Tuning a minibinder against the UPF0201 protein DRN14_06465

This site posed an awkward chemical problem: much of it was polar loop, with charged side chains and exposed backbone next to a few small hydrophobic patches. A binder had to cover those patches while replacing the hydrogen bonds that the polar groups would otherwise make with water. The target was the UPF0201 protein DRN14_06465 from Candidatus Thermoplasmatota, possibly just one domain of it, and the binder had 88 residues. All structures and changes in binding here were computed, not measured.

Target sequence: MKMCMVKIRIRAPLWPTEDPRAVEEAIRNIFPDAVIRVGEGYVEGVSESLENLRELLRRERIRDAVREALRRCVRGDRIVFEFNKQAATVGRFSLGVGNVPLGDVEVEISGADPEEIIEYLTGKEKAKEKRSDYV

Starting binder: SKKEEKEKLEKLKKELEKLVNDPNASAEDINKSAKKLIKEAYDQFGDAFHIDYQYPGGPNPTPEQKKLQAEVGKEEGKRLIEEVEKQQ

The predicted pose of the binder on its target:
Amino acid sequence: MKMCMVKIRIRAPLWPTEDPRAVEEAIRNIFPDAVIRVGEGYVEGVSESLENLRELLRRERIRDAVREALRRCVRGDRIVFEFNKQAATVGRFSLGVGNVPLGDVEVEISGADPEEIIEYLTGKEKAKEKRSDYV
Amino acid sequence: SKKEEKEKLEKLKKELEKLVNDPNASAEDINKSAKKLIKEAYDQFGDAFHIDYQYPGGPNPTPEQKKLQAEVGKEEGKRLIEEVEKQQ
């Protein structure tokens, strides 16, 4: 059910006039439990929960596309990917397309088998045994 | 409906346009308006919409920093309006 024991490291660039609160918001919209630190030219965070990201992938109906993309993001015993900072600021998860001048938010997920992480994030939720007749 | 979506987008564009042309608009006001427009653009256009948007600001800005932040916000807001219009 839950993906325990993962460690999620998050890092985003912070530009000279950019409000660090907007970058923090982008991170927390994806990882609400993130503990955030602002440094010179960056914002970084640490999270231990994939629950909100999993819900976003379901609501946005992008689980299949993200599954295939994340499989290509496996680096040894961890997964490394980017997501769009501007979309996240308004609560939308979008995998980074690269070559964004203000940069994307980089994520590293470790502590569990990458295939188990990907299946947790992008696997279809089994219908609850009950309450099947409401939207 | 498509009509309602078009009207909503136009209303948000006009709101932001007013702020970017207002010499007294703050970065904070512009940022709030820009967020609404960006969210609506993502809702309507999905992944076809792309913007690399900076939200200027920071803690305890000096009067000079506030002025610069507002100037950056206005430039960013104008660019956002143009990007939304390209999608339409």

At the start, the binder's second helix laid Ile38, Lys39 and Tyr42 against target Val90, while its Lys35 formed a salt bridge with target Glu25. The following binder loop, from Asp52 to Gly57, hydrogen bonded to target Thr17, Glu18, Asp19, Gln86 and Leu102, largely through backbone. A script chose the mutations, applying each set to the best design so far.

Step 1 combined D52S, Y53F and G58L, and the prediction was that binding went down. Ser52 lost the aspartate's hydrogen bond to the backbone of target Leu102 and its contact with Val100, while Phe53 kept the backbone bond to target Gln86. Leu58, like the glycine before it, only grazed the target. Glycine can adopt backbone angles that leucine cannot, so the loop may have been strained.

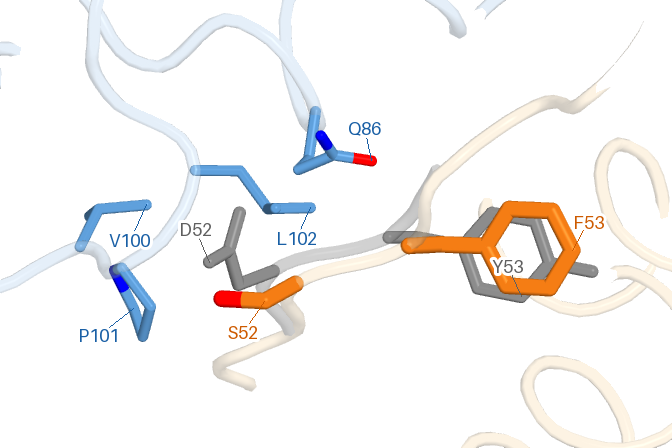
D52S and Y53F near target Gln86, Val100, Pro101 and Leu102, with old side chains gray, new ones orange and target residues blue. Each close-up shows one of several predicted models, with close polar atoms joined by dashes; only those that persist from model to model count as bonds in the text.

In step 2, grafting Y53H, Q54F and P56L onto the starting design greatly loosened its predicted grip. No reliable bound arrangement emerged. Phenylalanine could not supply Gln54's side-chain hydrogen bonding around target Thr17 and Glu18, and losing Pro56 may have made the loop floppier, but the three effects could not be separated.

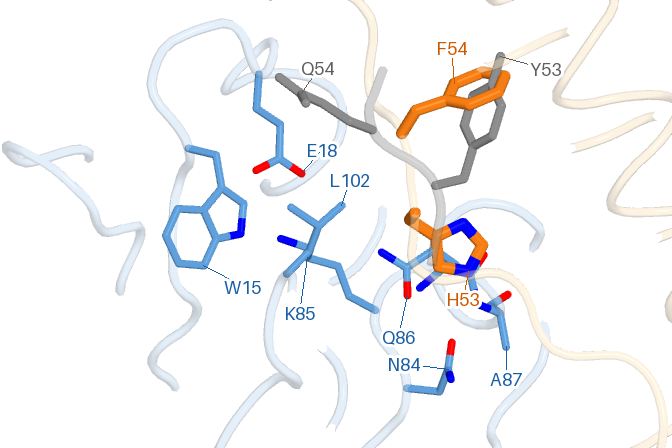
Q54F and Y53H laid onto the earlier design's pose, near target Trp15, Glu18, Gln86 and Leu102.

Step 3 used D52S and Y53F alone, and the predicted strength of binding grew. Ser52 only brushed the target and Phe53 kept its backbone bond to target Gln86, so the contacts did not explain the gain. Burying an aspartate beside the greasy target residues Pro101 and Leu102 may have cost more than its hydrogen bond repaid. The comparison also singled out G58L as the liability in step 1. This became the best design so far.

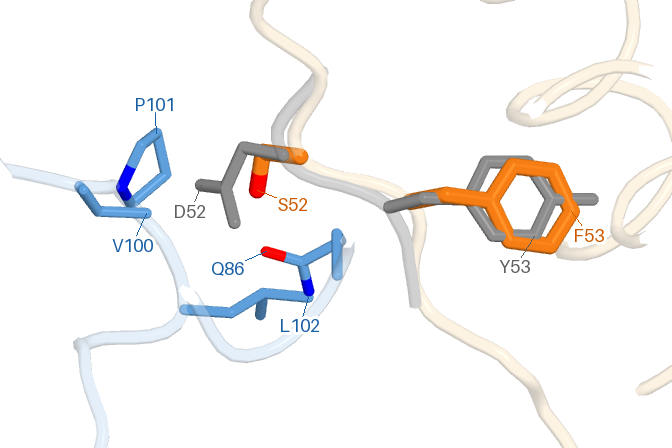
D52S and Y53F beside target Gln86, Val100, Pro101 and Leu102.

Step 4 evaluated K35Y and I38Y, and this binder was predicted to bind far more weakly than the best design so far. It could not be placed with confidence. Tyrosine had no positive charge to offer target Glu25, and a ring at position 38 may have been too bulky against target Val90.

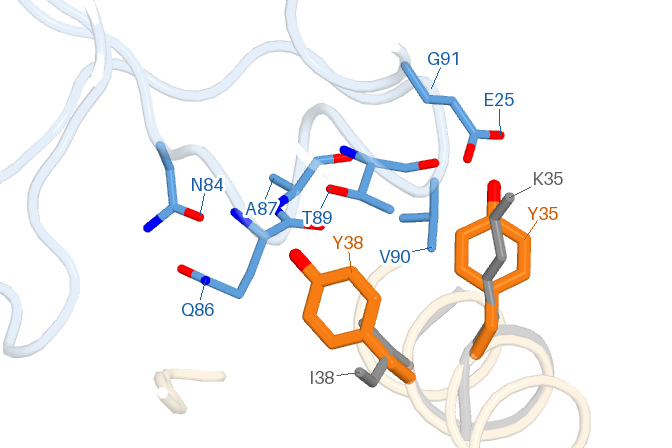
K35Y and I38Y laid onto the earlier design's pose, near target Glu25, Gln86, Thr89 and Val90.

For step 5, with K35Q, K39Q and Y42S, the computed call was that binding fell sharply, and the complex was left uncertain. Glutamine could not preserve the salt bridge to target Glu25. Serine was also much too small to cover target Ala87, Val90 and Arg92 as Tyr42 had, so there was more than one plausible cause.

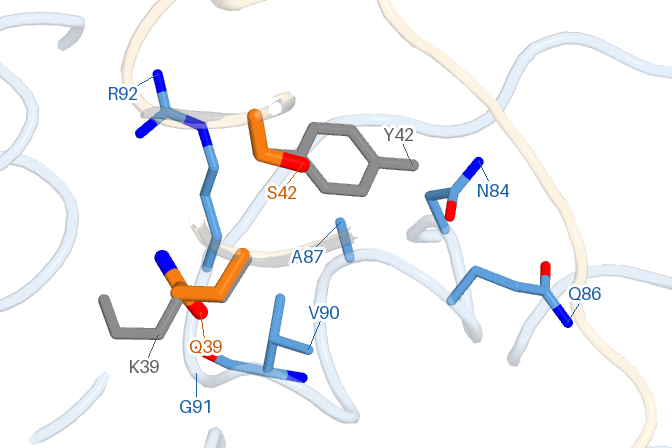
Y42S and K39Q laid onto the earlier design's pose, near target Ala87, Val90 and Arg92.

Adding S52D and Q54E in step 6 loosened the modelled grip. Asp52 regained its bond to the backbone of target Leu102, and Glu54 bonded to target Thr17 and the Glu18 backbone, although binder Ile51 lost contact with target Gln86. The extra hydrogen bonding did not pay, perhaps because it brought negative charge toward a loop already carrying Glu18 and Asp19.

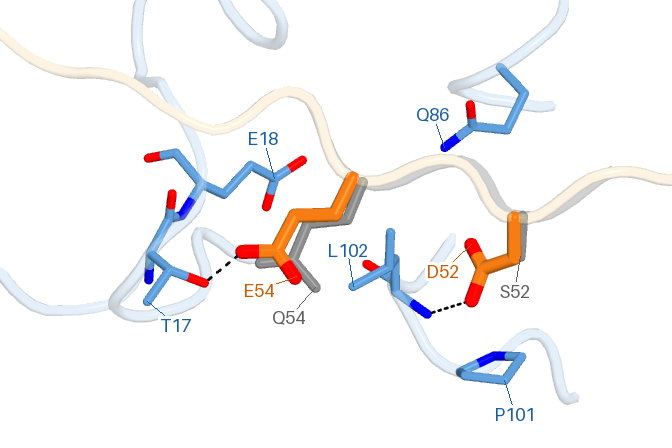
Q54E and S52D with target Thr17, Glu18, Gln86, Pro101 and Leu102.

For the K35H, K39D and V72Q variant of step 7, predicted binding shrank drastically, with no dependable binding mode. Histidine is shorter than lysine and mostly neutral, a poor partner for target Glu25. Aspartate lacked the long hydrocarbon stem that Lys39 had rested on target Val90. Val72 had been only marginally in touch with target Thr17.

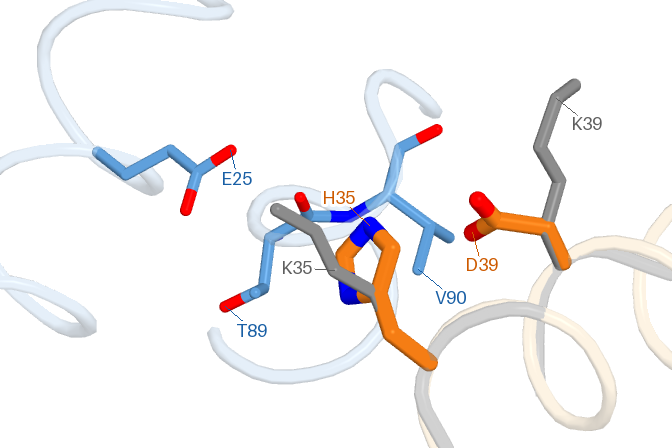
K35H and K39D laid onto the earlier design's pose, near target Glu25, Thr89 and Val90.

Step 8 tested D47N and Q54P, and this binder was expected to bind about as strongly as the best design so far, which stayed in place. Residue 47 skimmed target Ser94 in either form. Pro54 gave up the hydrogen bond to target Thr17 and the contact with Glu18, keeping only Leu102. That bond was apparently dispensable here, or a stiffer loop made up for it.

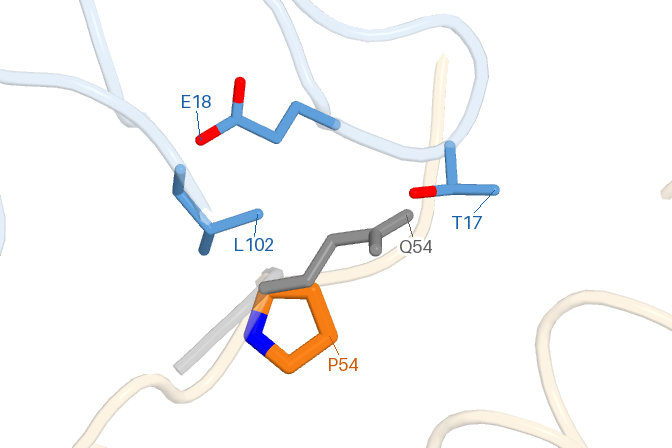
Q54P beside target Thr17, Glu18 and Leu102.

The prediction for step 9, I38M with L68K, was that binding went up. Met38 kept the contact with target Val90 and also reached Gln86, against which binder Phe53 now settled too. Lys68 lay against target Thr17, as leucine had. A flexible, unbranched methionine may have fitted the patch better, and the lysine may have suited the acidic loop, though neither was tested alone. Both mutations were carried forward.

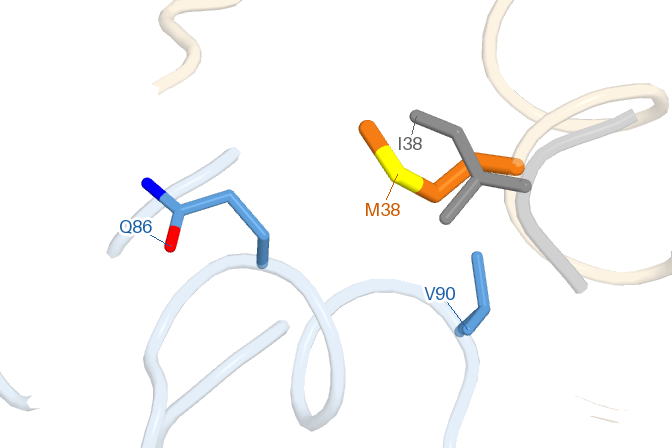
I38M against target Gln86 and Val90.

Putting S1N, Q54Y and E85D onto that design in step 10 loosened its predicted grip considerably. Binder positions 1 and 85 had no lasting contact with the target. Tyr54 kept the glutamine's bonds, added one to the backbone of target Thr17, and traded contact with Trp15 for Thr17 and Leu102. Elsewhere, binder Tyr42 shifted from target Asn84 and Gln86 toward Val90, and binder Asp47 lost a hydrogen bond to target Ser94. Local gains thus seemed to come at the expense of the neighboring patch.

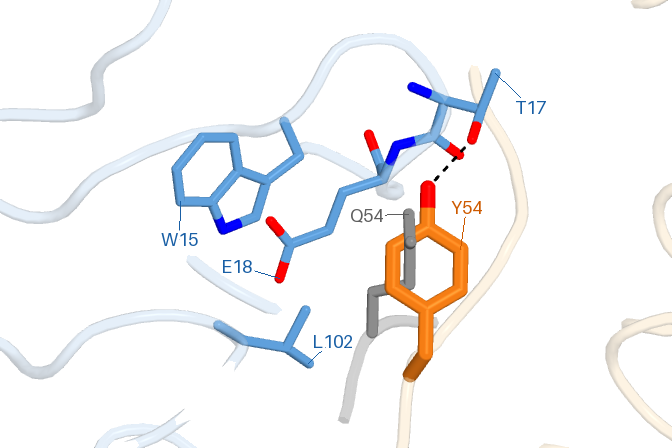
Q54Y among target Trp15, Thr17, Glu18 and Leu102.

With D29E and Q54Y in step 11, the computed strength of binding shrank markedly. Binder residue 29 stayed clear of the target, and Tyr54 sat much as in step 10. Binder Tyr55 gained a hydrogen bond to target Thr89, but Tyr42 again lost its bond to target Asn84, and both it and Met38 came off target Gln86.

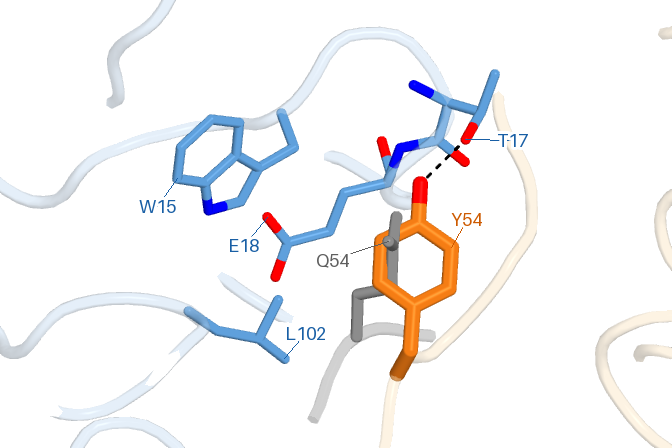
Q54Y with target Trp15, Thr17, Glu18 and Leu102.

Step 12 evaluated K35V, Y42R and Q54V, and the binder was predicted to bind far more weakly, without a trustworthy placement. The valines could reproduce neither the salt bridge to target Glu25 nor the side-chain bonding at Thr17. Arg42 replaced a ring that had lain against target Arg92, probably setting like charges side by side.

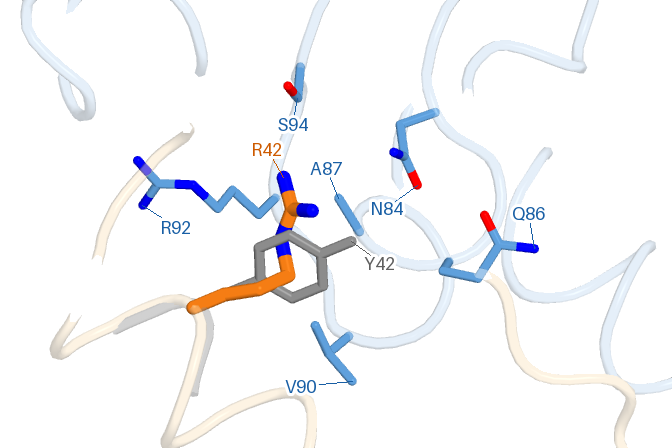
Y42R laid onto the earlier design's pose, near target Asn84, Gln86, Ala87 and Arg92.

For S1N and Q54Y in step 13, the call was that predicted binding went down. Tyr54 now bonded to the target backbone at Pro16 as well as Thr17 and Glu18. However, binder Tyr42 lost target Asn84, and Met38 and Phe53 lost target Gln86. The drop was smaller than in step 10, which differed only by the noncontacting E85D, a difference with no clear structural explanation.

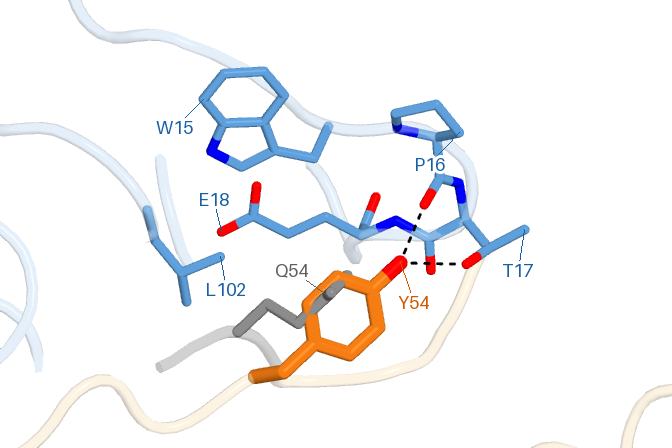
Q54Y alongside target Trp15, Pro16, Thr17, Glu18 and Leu102.

In step 14, grafting on K39Y, S52P and Y55V severely weakened the modelled grip and left the binder's position unresolved. Tyr55 had covered target Ala22 and Thr89 while pairing backbone to backbone with Asp19, and valine probably fell short of that surface. Pro52 may have bent the loop, and Tyr39 may have crowded target Val90.

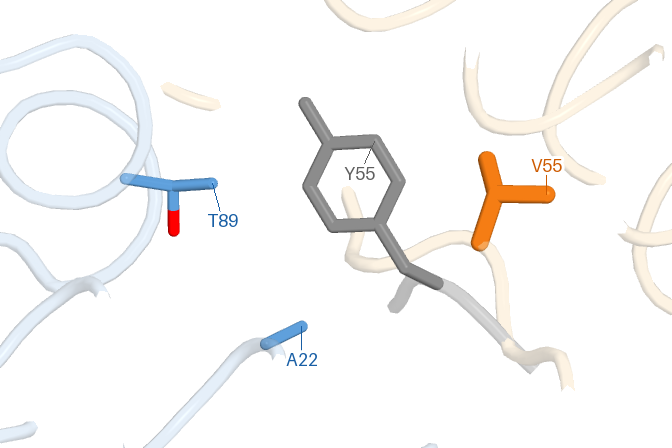
Y55V laid onto the earlier design's pose, near target Ala22 and Thr89.

For the E17K, Q54Y and E76Q variant of step 15, the predicted strength of binding grew. Tyr54 bonded to target Thr17 and the Pro16 backbone and lay against Thr17 and Glu18. This time the contacts with target Asn84 and Gln86 survived, and binder Asp47 gained a salt bridge to target Arg92, while binder Val72 drew away from target Thr17. Binder positions 17 and 76 made no stable contact, but both changes made the binder less negative, which may have helped near the acidic loop. Given its earlier results, Tyr54 alone could not take the credit. This became the best design so far.

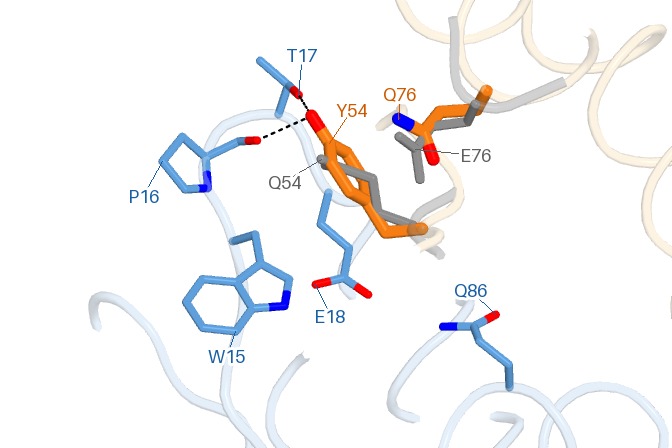
Q54Y and E76Q, shown with target Trp15, Pro16, Thr17, Glu18 and Gln86.

Step 16 tried G46L, S52G and Y54K, and this binder was expected to bind much more weakly, with no convincing complex. Lysine removed the ring lying on target Thr17 and Glu18. Gly46 and Ser52 had been only at the fringe of the target, but removing one glycine and adding another could have reshaped the loop.

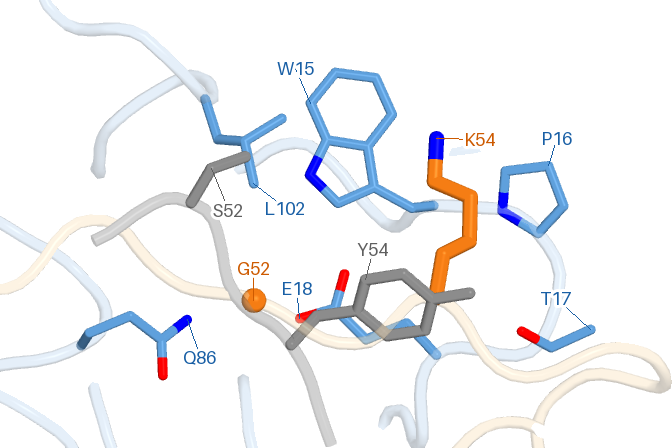
Y54K and S52G laid onto the earlier design's pose, near target Pro16, Thr17, Glu18 and Leu102.

The computed call for K35A, D47K and V72R in step 17 was a steep fall in binding, again without a credible bound structure. Ala35 could not pair with target Glu25, and Lys47 put a positive charge where aspartate had engaged target Arg92 and Ser94. Position 72 had been peripheral, so the lost charge pairing was the likelier cause.

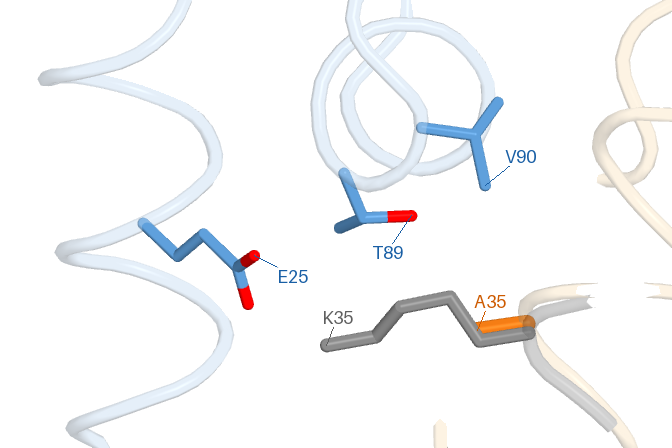
K35A laid onto the earlier design's pose, near target Glu25, Thr89 and Val90.

The best design overall came from step 15 and carried E17K, I38M, D52S, Y53F, Q54Y, L68K and E76Q. It was predicted to bind far better than the start, with a confidently modelled interface.

Final binder: SKKEEKEKLEKLKKELKKLVNDPNASAEDINKSAKKLMKEAYDQFGDAFHISFYYPGGPNPTPEQKKKQAEVGKEQGKRLIEEVEKQQ

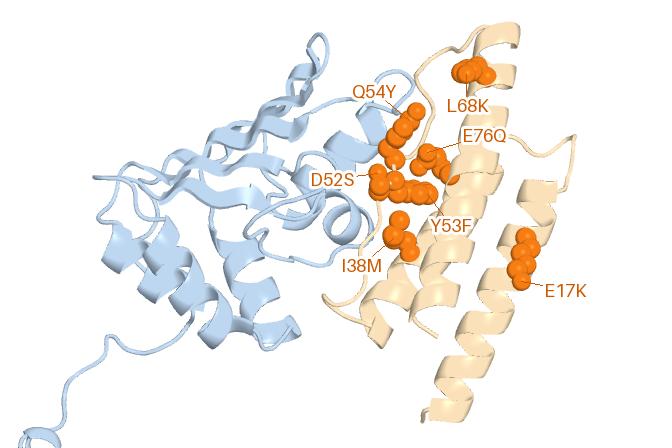
The whole final complex, with the target pale blue, the binder pale orange and side chains that differ from the start as orange spheres.

Taken together, the predictions favored a long positive side chain at binder position 35 for target Glu25 and an acid at 47 for target Arg92 and Ser94. Around target Asn84, Gln86, Ala87 and Val90 they favored flexible Met38, the long stem of Lys39, and the rings of Tyr42 and Phe53. Every variant replacing Lys35, Lys39 or Tyr42 fared far worse, although always alongside other mutations.

In the loop, they favored a small neutral residue at 52, tyrosine at 55 over target Ala22 and Thr89, and intact backbone bonds from 53, 55 and 57 to target Gln86, Asp19 and Thr17. Tyrosine at 54 was favored only in the variant that kept the hold on target Asn84 and Gln86. The things to avoid were leucine in place of Gly58, added acids at 52 and 54, and extra loop hydrogen bonds bought at the cost of the helix's contacts.